Side-chain changes in a nanobody designed against lipoate--protein ligase

The target is lipoate--protein ligase from a Thorarchaeota archaeon.

Target sequence: MRHNAVEFPEVGIVHKSSYKVPGGKLIKVSLEVEDRQISRILITGDFFIHPESTLPEIEENLIGCTLDKDEITEVIQSSLDARNAYPVGFTASDMAHAILKAFD

Starting nanobody, numbered sequentially along the chain: QVQLQESGGGLVQAGGSLRLSCAASERLDNINLVGWFRQAPGREREFLAQIRLGLDLTYYAESVKDRTTISRDNAKNTVYLEMNNLNADDTGIYFCAARLRGERYSRPPYSYWGQGTQVTVSS

Predicted complex (target, then binder):
């Protein structure tokens, strides 16, 4: 589980969401977009990923994604697969939904 | 820091194909994302394709996805863009761009850009 204590400096418009996965855990997202691509992202909440280093990798791999749910889901899932990671409380699709919810 | 050099541009006949190279001064293992863009005179720069090198995932702009392929050669530290069935609207300067691994808190998704290579499609 990542703590909510880590934040990035706000330079432009920051999009935020809070999404409780049905039957799962809370996902919070803060992100910025430049030229329709994710330029910064922080994902927090009360979910778990083993190994925990997978979450910073997911955040890094999401930079440059367009705001397309299929692309975002595939990047998250591939990041999990690359580490044989075990997420608890969410799926890649749930996290993608939380990310895009920041634009509702 | 990485330097990028595009090559493979020039004059191409309509209906033909292009194959552009983006040679990097860094090992591709140190690069997270490489993208290809183009810019016609008087127009905004247009995204074409990108590859996430660590995940080997590709993504293409809808307008070109049916005739475009992005690929890599790790031994040459090079990423390629191949585009088929060219027409006059494909004329422009083609750029590659990159994001290194570990570039956290960077505002632009792509921090490093090549100087571009001209592609001119004749009828």
């Amino acid at each position: 589980m990542r703590h909510n204590a880590v934040e990035f400096p706000e330079v432009g418009i920051v999009h935020k969401s809070s999404y409780k996965v049905p039957g799962g855990k809370l996902i919070k997202v803060s992100l910025e977009v430049e030229d329709r691509q994710i330029s910064r992202i922080l994902i927090t909440g009360d979910f778990f990923i083993h190994p925990e280093s997978t979450l910073p990798e997911i955040e890094e791999n999401l930079i440059g994604c367009t705001l397309d749910k299929d692309e975002i889901t595939e990047v998250i899932q591939s990041s999990l697969d690359a580490r044989n990671a075990y997420p608890v409380g969410f799926t890649a699709s749930d996290m993608a939904h939380a990310i895009l919810k920041a634009f509702d | 820091q990485v330097q990028l050099q595009e090559s493979g541009g020039g004059l191409v006949q309509a209906g033909g194909s292009l194959r552009l190279s983006c040679a990097a001064s860094e090992r591709l293992d140190n690069i997270n994302l490489v993208g290809w863009f183009r810019q016609a005179p008087g127009r905004e720069r247009e995204f074409l394709a990108q590859i996430r090198l660590g995940l080997d995932l590709t993504y293409y702009a809808e307008s070109v996805k049916d005739r475009t392929t992005i690929s890599r050669d790790n031994a040459k530290n090079t990423v390629y863009l191949e585009m088929n069935n060219l027409n006059a609207d494909d004329t422009g300067i083609y750029f590659c761009a990159a994001r290194l691994r570990g570039e956290r808190y960077s505002r632009p998704p792509y921090s490093y850009w090549g100087q571009g290579t001209q592609v001119t499609v004749s009828s």

All structures and effects on binding are model predictions, and none has been tested in an assay.

The first design combines Asn32Leu in the binder's CDR1 with Tyr105Asp, Ser106Val and Arg107Pro in CDR3. In its parent, the starting nanobody, Asn32 and Ser106 graze the target, Tyr105 rests on target Phe8 and Arg40, and Arg107 forms salt bridges with target Glu32 and Glu34. Predicted affinity is about unchanged, and the parent is kept. Leu32 settles against target Glu60, while Asp105 and Pro107 retain only faint contact, so gains and losses may cancel.

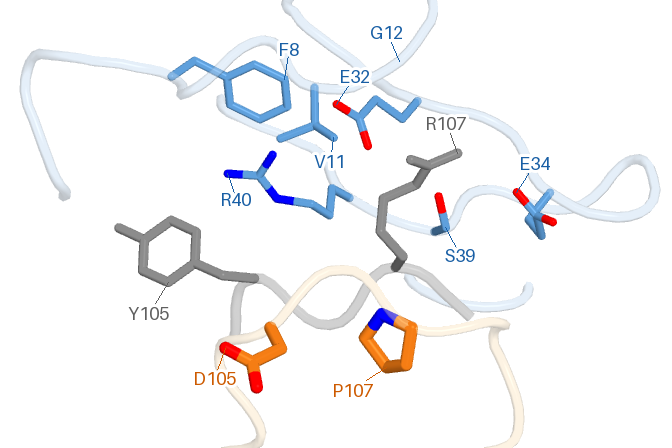
Arg107Pro and Tyr105Asp, with old side chains in gray, new ones in orange and target residues, including Phe8, Glu32, Glu34 and Arg40, in blue. Dashes in these pictures mark polar contacts in a single prediction; the text follows the consensus of the predictions, so the two can differ.

The next design pairs Tyr59Met in CDR2 with Ser106Asp. Tyr59 hydrogen-bonds to target Thr66 and lies against Thr66 and Glu71, whereas Ser106 brushes target Ser39 and Arg40. This design scores far below the parent. Met59 keeps contact with Glu71 but loses Thr66, and Asp106 remains marginal. Losing the aromatic ring from the target loop is a plausible cause, although neither change is tested alone.

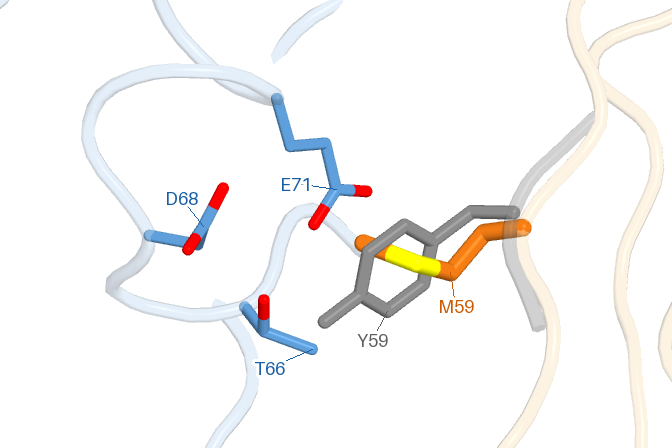
Tyr59Met beside target Thr66, Asp68 and Glu71.

Asn32Val and Tyr105Lys replace an asparagine that skims target Glu60 and Asn61 and the ring lying on target Phe8 and Arg40. The modelled interaction stays about as strong, and neither change is adopted. Val32 makes no lasting contact and Lys105 hardly reaches Arg40, which suggests that the Tyr105 packing is dispensable.

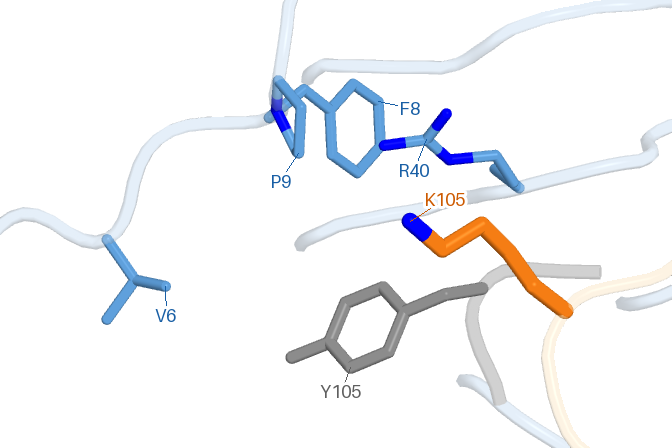
Tyr105Lys with target Val6, Phe8, Pro9 and Arg40.

Leu55Asp changes a CDR2 leucine that sits against Asn61 and Ser78, both in target helices. Predicted affinity falls sharply. The binder can no longer be placed reliably, so its new contacts are unknown. A carboxylate is costly to remove from water and probably makes a poor substitute for nonpolar packing here.

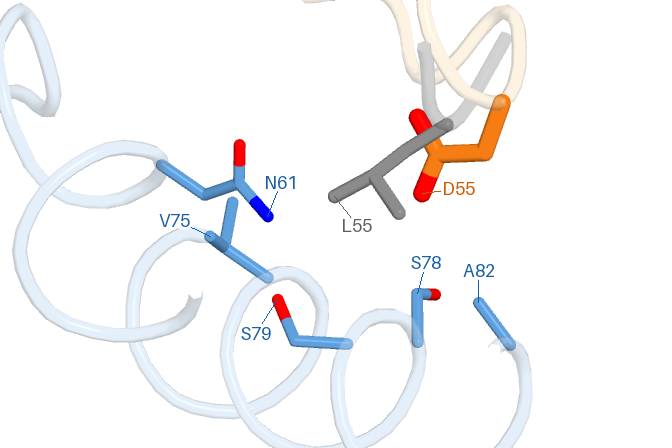
Leu55Asp laid onto the parent's pose, near target Asn61, Val75 and Ser78.

Leu55Asn replaces the same leucine, this time with Arg104Ser at a CDR3 position that has no persistent target contact. The modelled interaction gets much weaker, and the binding arrangement is uncertain. Position 55 is the likelier cause, and since asparagine is neutral, the problem there may be the loss of hydrophobic bulk as much as any added charge.

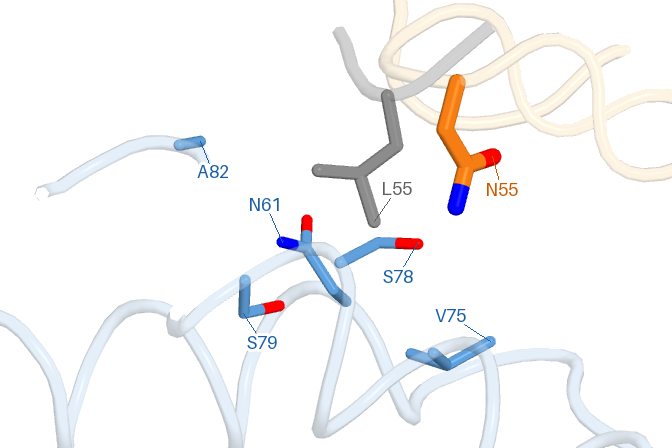
Leu55Asn with target Asn61, Val75 and Ser78.

Arg52Val alters a CDR2 arginine that hydrogen-bonds to the backbone of target Asn61 and Ile63, forms a salt bridge with target Glu71 and leans on target Val75. The design scores far below the parent and yields no dependable pose. Valine is short and has no side-chain hydrogen-bond donors, so it presumably cannot sustain this polar network.

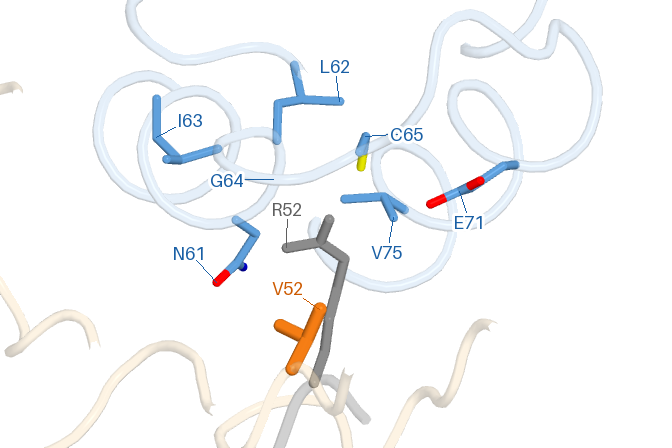
Arg52Val among target Asn61, Ile63, Glu71 and Val75.

Asn32Asp puts a negative charge where the binder lightly touches target Glu60 and Asn61. Predicted affinity holds roughly level, and the parent stays. Asp32 remains just as peripheral. The salt bridge from Arg52 to target Glu71 and the hydrogen bond from Tyr59 to target Thr66 drop out, suggesting that neither bond is essential in itself.

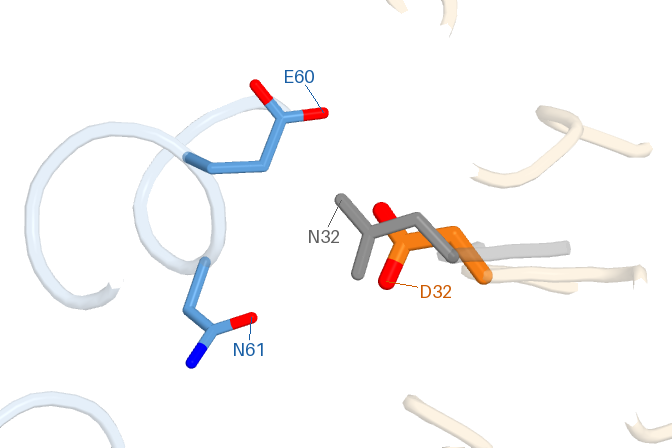
Asn32Asp next to target Glu60 and Asn61.

Arg52Asn, Arg101Lys, Tyr105Asp and Pro109Leu are made together. Besides the Arg52 network and Tyr105 packing, they affect Arg101, which grazes target Glu60, and Pro109, which lies on target Glu34, Gln37, Ser39 and Gly64. The modelled interaction gets weaker. Leu109 covers much the same patch, Lys101 stays marginal and Asp105 gains a salt bridge to target Arg40, but Asn52 bonds only to target Asn61. The reduced network at position 52 may outweigh the gain, though the changes cannot be separated.

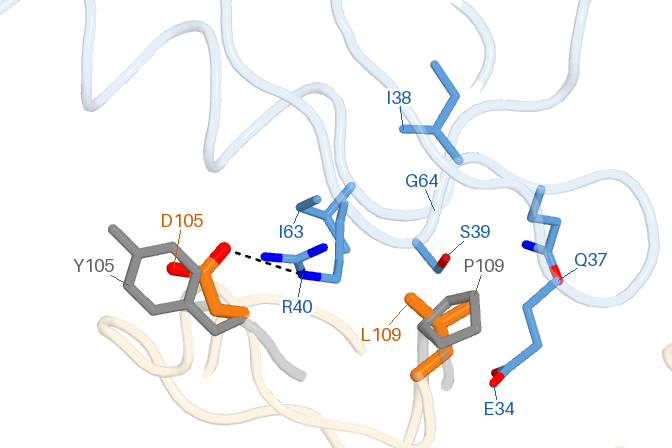
Pro109Leu and Tyr105Asp with target Glu34, Gln37, Ser39, Arg40 and Gly64.

Leu100Ser replaces a CDR3 leucine in glancing contact with target Glu60. The design scores about level with the parent and is not carried forward. Ser100 has no stable contact, consistent with a position that contributes little to the interface.

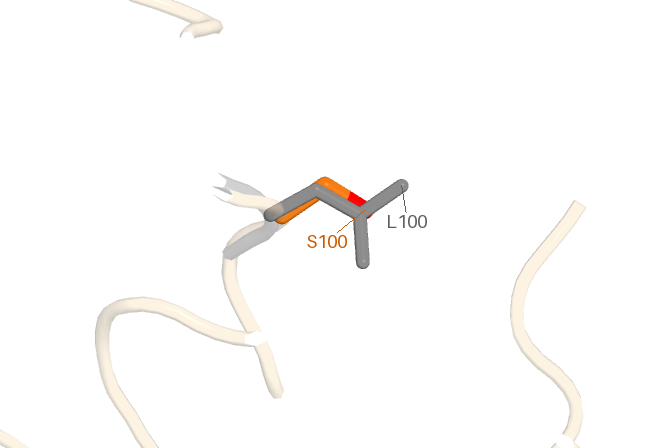
Leu100Ser, with no target residue near enough to be drawn.

Glu103Asp and Tyr110Ser shorten CDR3 side chains that only just reach target Glu60 and Gln37, respectively. Predicted affinity falls. Asp103 still grazes Glu60, but Ser110 loses touch with the target, and binder Arg107 gives up its salt bridge to target Glu34 and approaches the like-charged target Arg40. The loss may reflect a shift of the loop, which either change could cause.

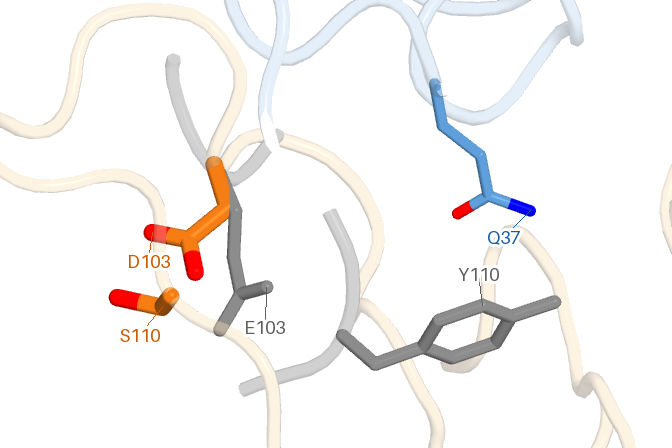
Glu103Asp and Tyr110Ser with target Gln37.

Leu55Gly removes the side chain resting on target Asn61 and Ser78, while Arg101Ile replaces the arginine near target Glu60. The result is a steep fall in predicted affinity, with no trustworthy placement of the binder. Ile101 may contribute, but the similar results with aspartate and asparagine point to a need for leucine's nonpolar bulk at position 55.

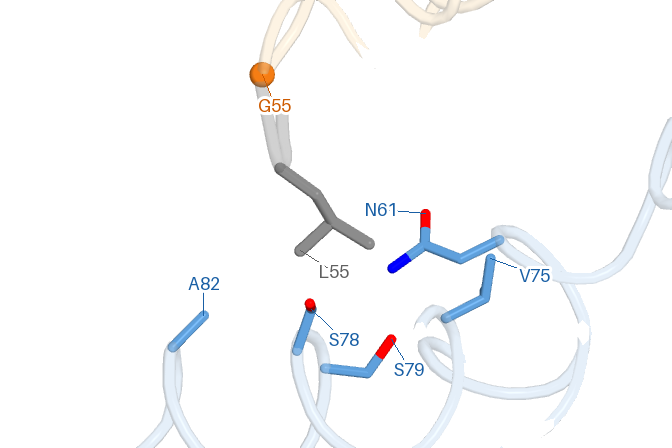
Leu55Gly near target Asn61, Val75 and Ser78.

Tyr105Asn and Pro109Glu replace the ring on target Phe8 and Arg40 and the proline lying across target strand residues Glu34, Gln37 and Ser39. The modelled interaction gets far weaker, and the pose is too uncertain to assign contacts. Because other designs tolerate losing Tyr105, suspicion falls on Glu109, which would loosen the backbone and put a negative charge beside target Glu34.

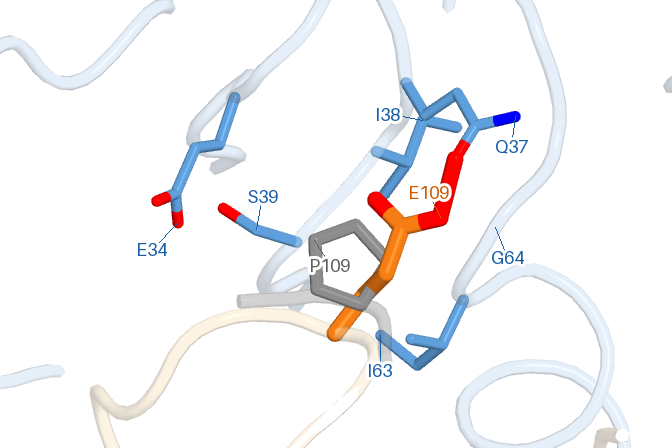
Pro109Glu with target Glu34, Gln37, Ser39 and Gly64.

Arg52Gln substitutes a neutral amide for the arginine that links the target's Asn61 and Ile63 backbone to its Glu71. Predicted affinity falls a long way. Gln52 engages only Asn61, and binder Tyr59 loses its hold on target Thr66. Taken with valine and asparagine, this suggests that the site needs arginine's reach and array of hydrogen-bond donors, and that polarity alone is insufficient.

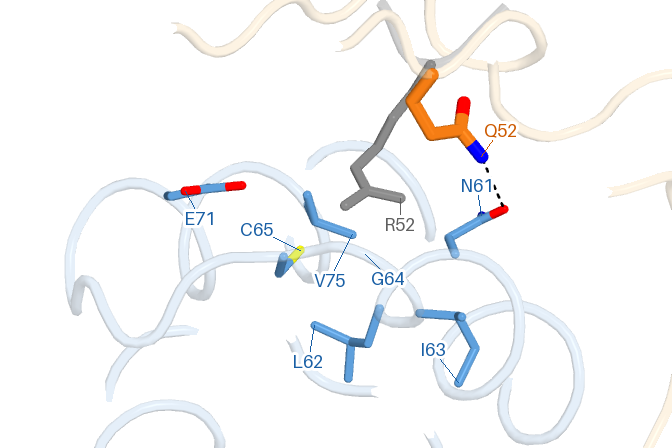
Arg52Gln among target Asn61, Ile63, Glu71 and Val75.

Pro108Ser and Tyr110Trp flank Pro109 in CDR3. Pro108 has no steady partner, and Tyr110 merely brushes target Gln37. This design scores above the parent and takes its place. Trp110 both lies against Gln37 and hydrogen-bonds to it, while Ser108 lightly touches target Ser39. The larger indole, with its NH donor, appears well suited to the glutamine amide. The gain comes even though Arg107 loses its salt bridges to target Glu32 and Glu34.

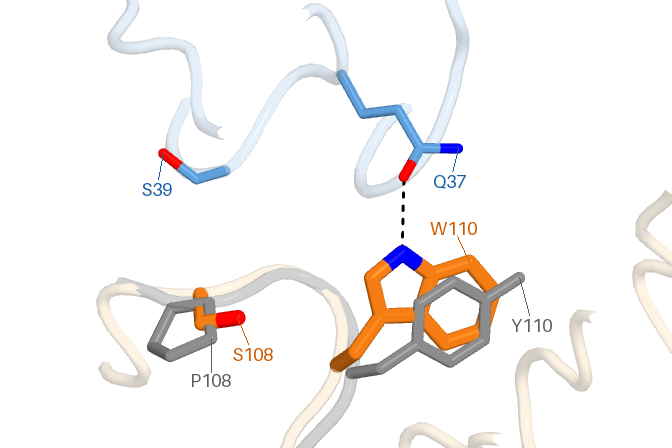
Tyr110Trp and Pro108Ser beside target Gln37 and Ser39.

Ser108Pro reverts the serine that skims target Ser39, leaving Trp110 in place. The modelled interaction gets weaker, so Ser108 is retained. Pro108 only grazes target Glu34. The comparison shows that serine contributes in this background, but such faint contacts do not explain why. A second proline next to Pro109 may restrict the loop too much.

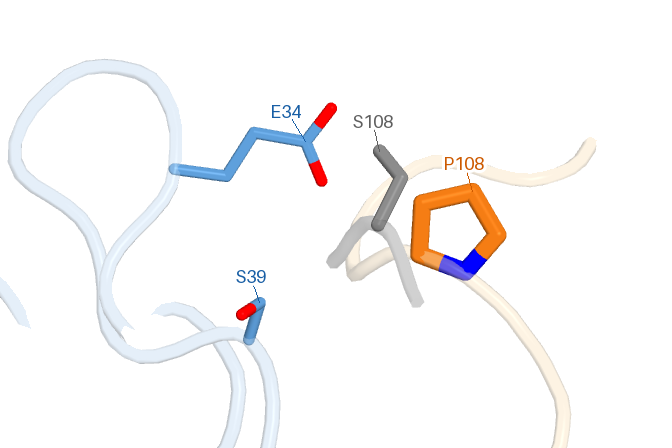
Ser108Pro with target Glu34 and Ser39.

Asn32Leu is now made alone, at the CDR1 position on the fringe of target Glu60 and Asn61. Predicted affinity rises, and the design becomes the parent. Leu32 packs against Glu60, probably along the nonpolar stem of its side chain. Reach may matter, since the shorter valine and aspartate make no such packing contact in the earlier designs.

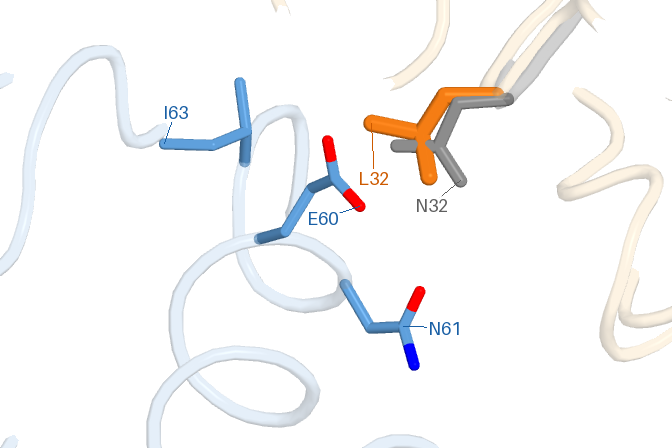
Asn32Leu near target Glu60, Asn61 and Ile63.

Ser106Leu and Arg107Pro follow. In the current parent, Ser106 brushes target Ser39 and Arg40, while Arg107 rests on target Val11, hydrogen-bonds to its backbone and uses its own backbone to bond to target Ser39. The design scores about the same as the parent, which is kept. Pro107 preserves the bond to Ser39, binder Ser108 gains a hydrogen bond to target Glu34, and binder Arg104 pairs with target Glu59. These additions may offset the lost Val11 contact.

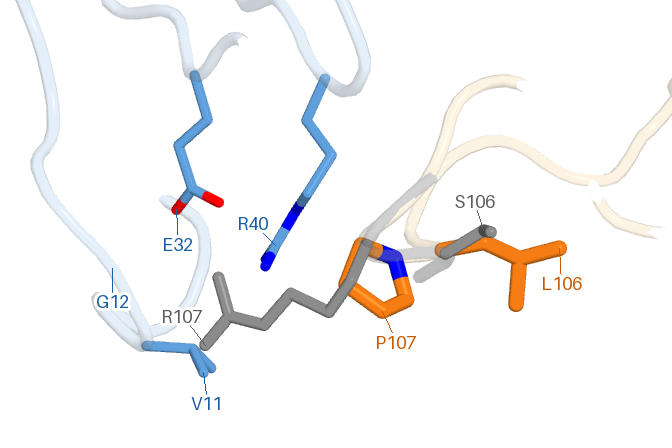
Arg107Pro and Ser106Leu with target Val11, Gly12, Glu32 and Arg40.

Tyr105Asp, made alone, removes the ring resting on target Arg40. Predicted affinity barely moves, and the change is not adopted. Despite the complementary charge, Asp105 makes no persistent contact with the target, although Ser108 again bonds to target Glu34. The side chain at position 105 seems to matter little by itself.

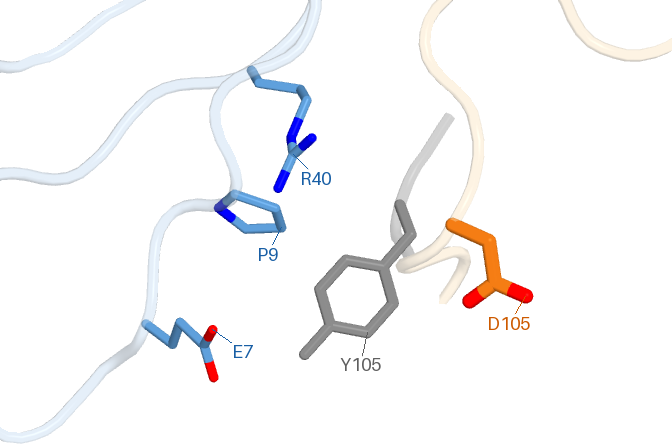
Tyr105Asp with target Glu7, Pro9 and Arg40.

Arg101Tyr is combined with Tyr105Asp, Ser106Leu and Arg107Pro. Arg101 only skims target Glu60, while the other three residues lie along target Val11, Ser39 and Arg40. The modelled interaction gets stronger, and all four changes are kept. Tyr101 lies against Glu60, the backbones of Asp105 and Leu106 hydrogen-bond to Arg40, that of Pro107 bonds to Ser39, and Ser108 bonds to target Glu34. CDR3 appears to fit more closely along the target strand, perhaps steadied by the proline. Tyr101 is never tested alone, so the gain could come from its ring, from changes that are neutral apart but cooperate, or from both.

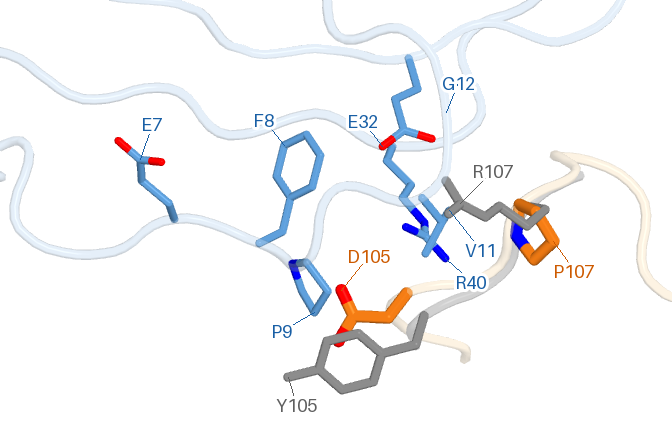
Arg107Pro and Tyr105Asp with target Phe8, Val11, Glu32 and Arg40.

This design is the best overall. It scores far above the starting nanobody, and its interface is predicted with confidence. It carries Asn32Leu, Arg101Tyr, Tyr105Asp, Ser106Leu, Arg107Pro, Pro108Ser and Tyr110Trp.

Final sequence: QVQLQESGGGLVQAGGSLRLSCAASERLDNILLVGWFRQAPGREREFLAQIRLGLDLTYYAESVKDRTTISRDNAKNTVYLEMNNLNADDTGIYFCAARLYGERDLPSPWSYWGQGTQVTVSS

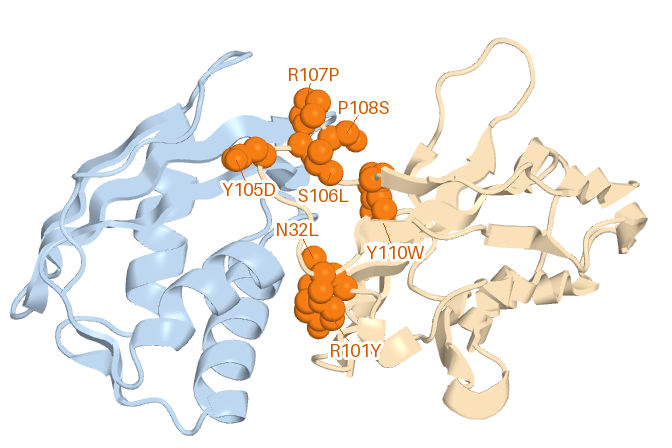
The final complex, with the target in pale blue, the binder in pale orange and side chains that differ from the start as orange spheres.

The predictions favor a binder that keeps its CDR2 intact against the target's helices and adjoining loop. Position 52 calls for arginine, which reaches the backbone of target Asn61 and Ile63 as well as target Glu71, and position 55 for a hydrophobic residue such as leucine against target Asn61 and Ser78. On less direct evidence, position 59 prefers tyrosine over target Thr66. Binder Gln50 and Leu57 also keep their place in the interface, but are never varied.

Around this core, the predictions favor large uncharged side chains that turn glancing contacts into packing: Leu32, and possibly Tyr101, on target Glu60, and Trp110, together with Ser108, near target Gln37. Binder positions 105 to 107 seem to serve mainly through backbone hydrogen bonds to target Ser39 and Arg40, and the starting salt bridges of Arg107 are expendable. The clearest changes to avoid are shortening Arg52 and making position 55 small or polar. Proline at position 108 is disfavored alongside Trp110, and an acid at position 109 or a small residue at position 110 is suspect, although each of those is seen only with another change.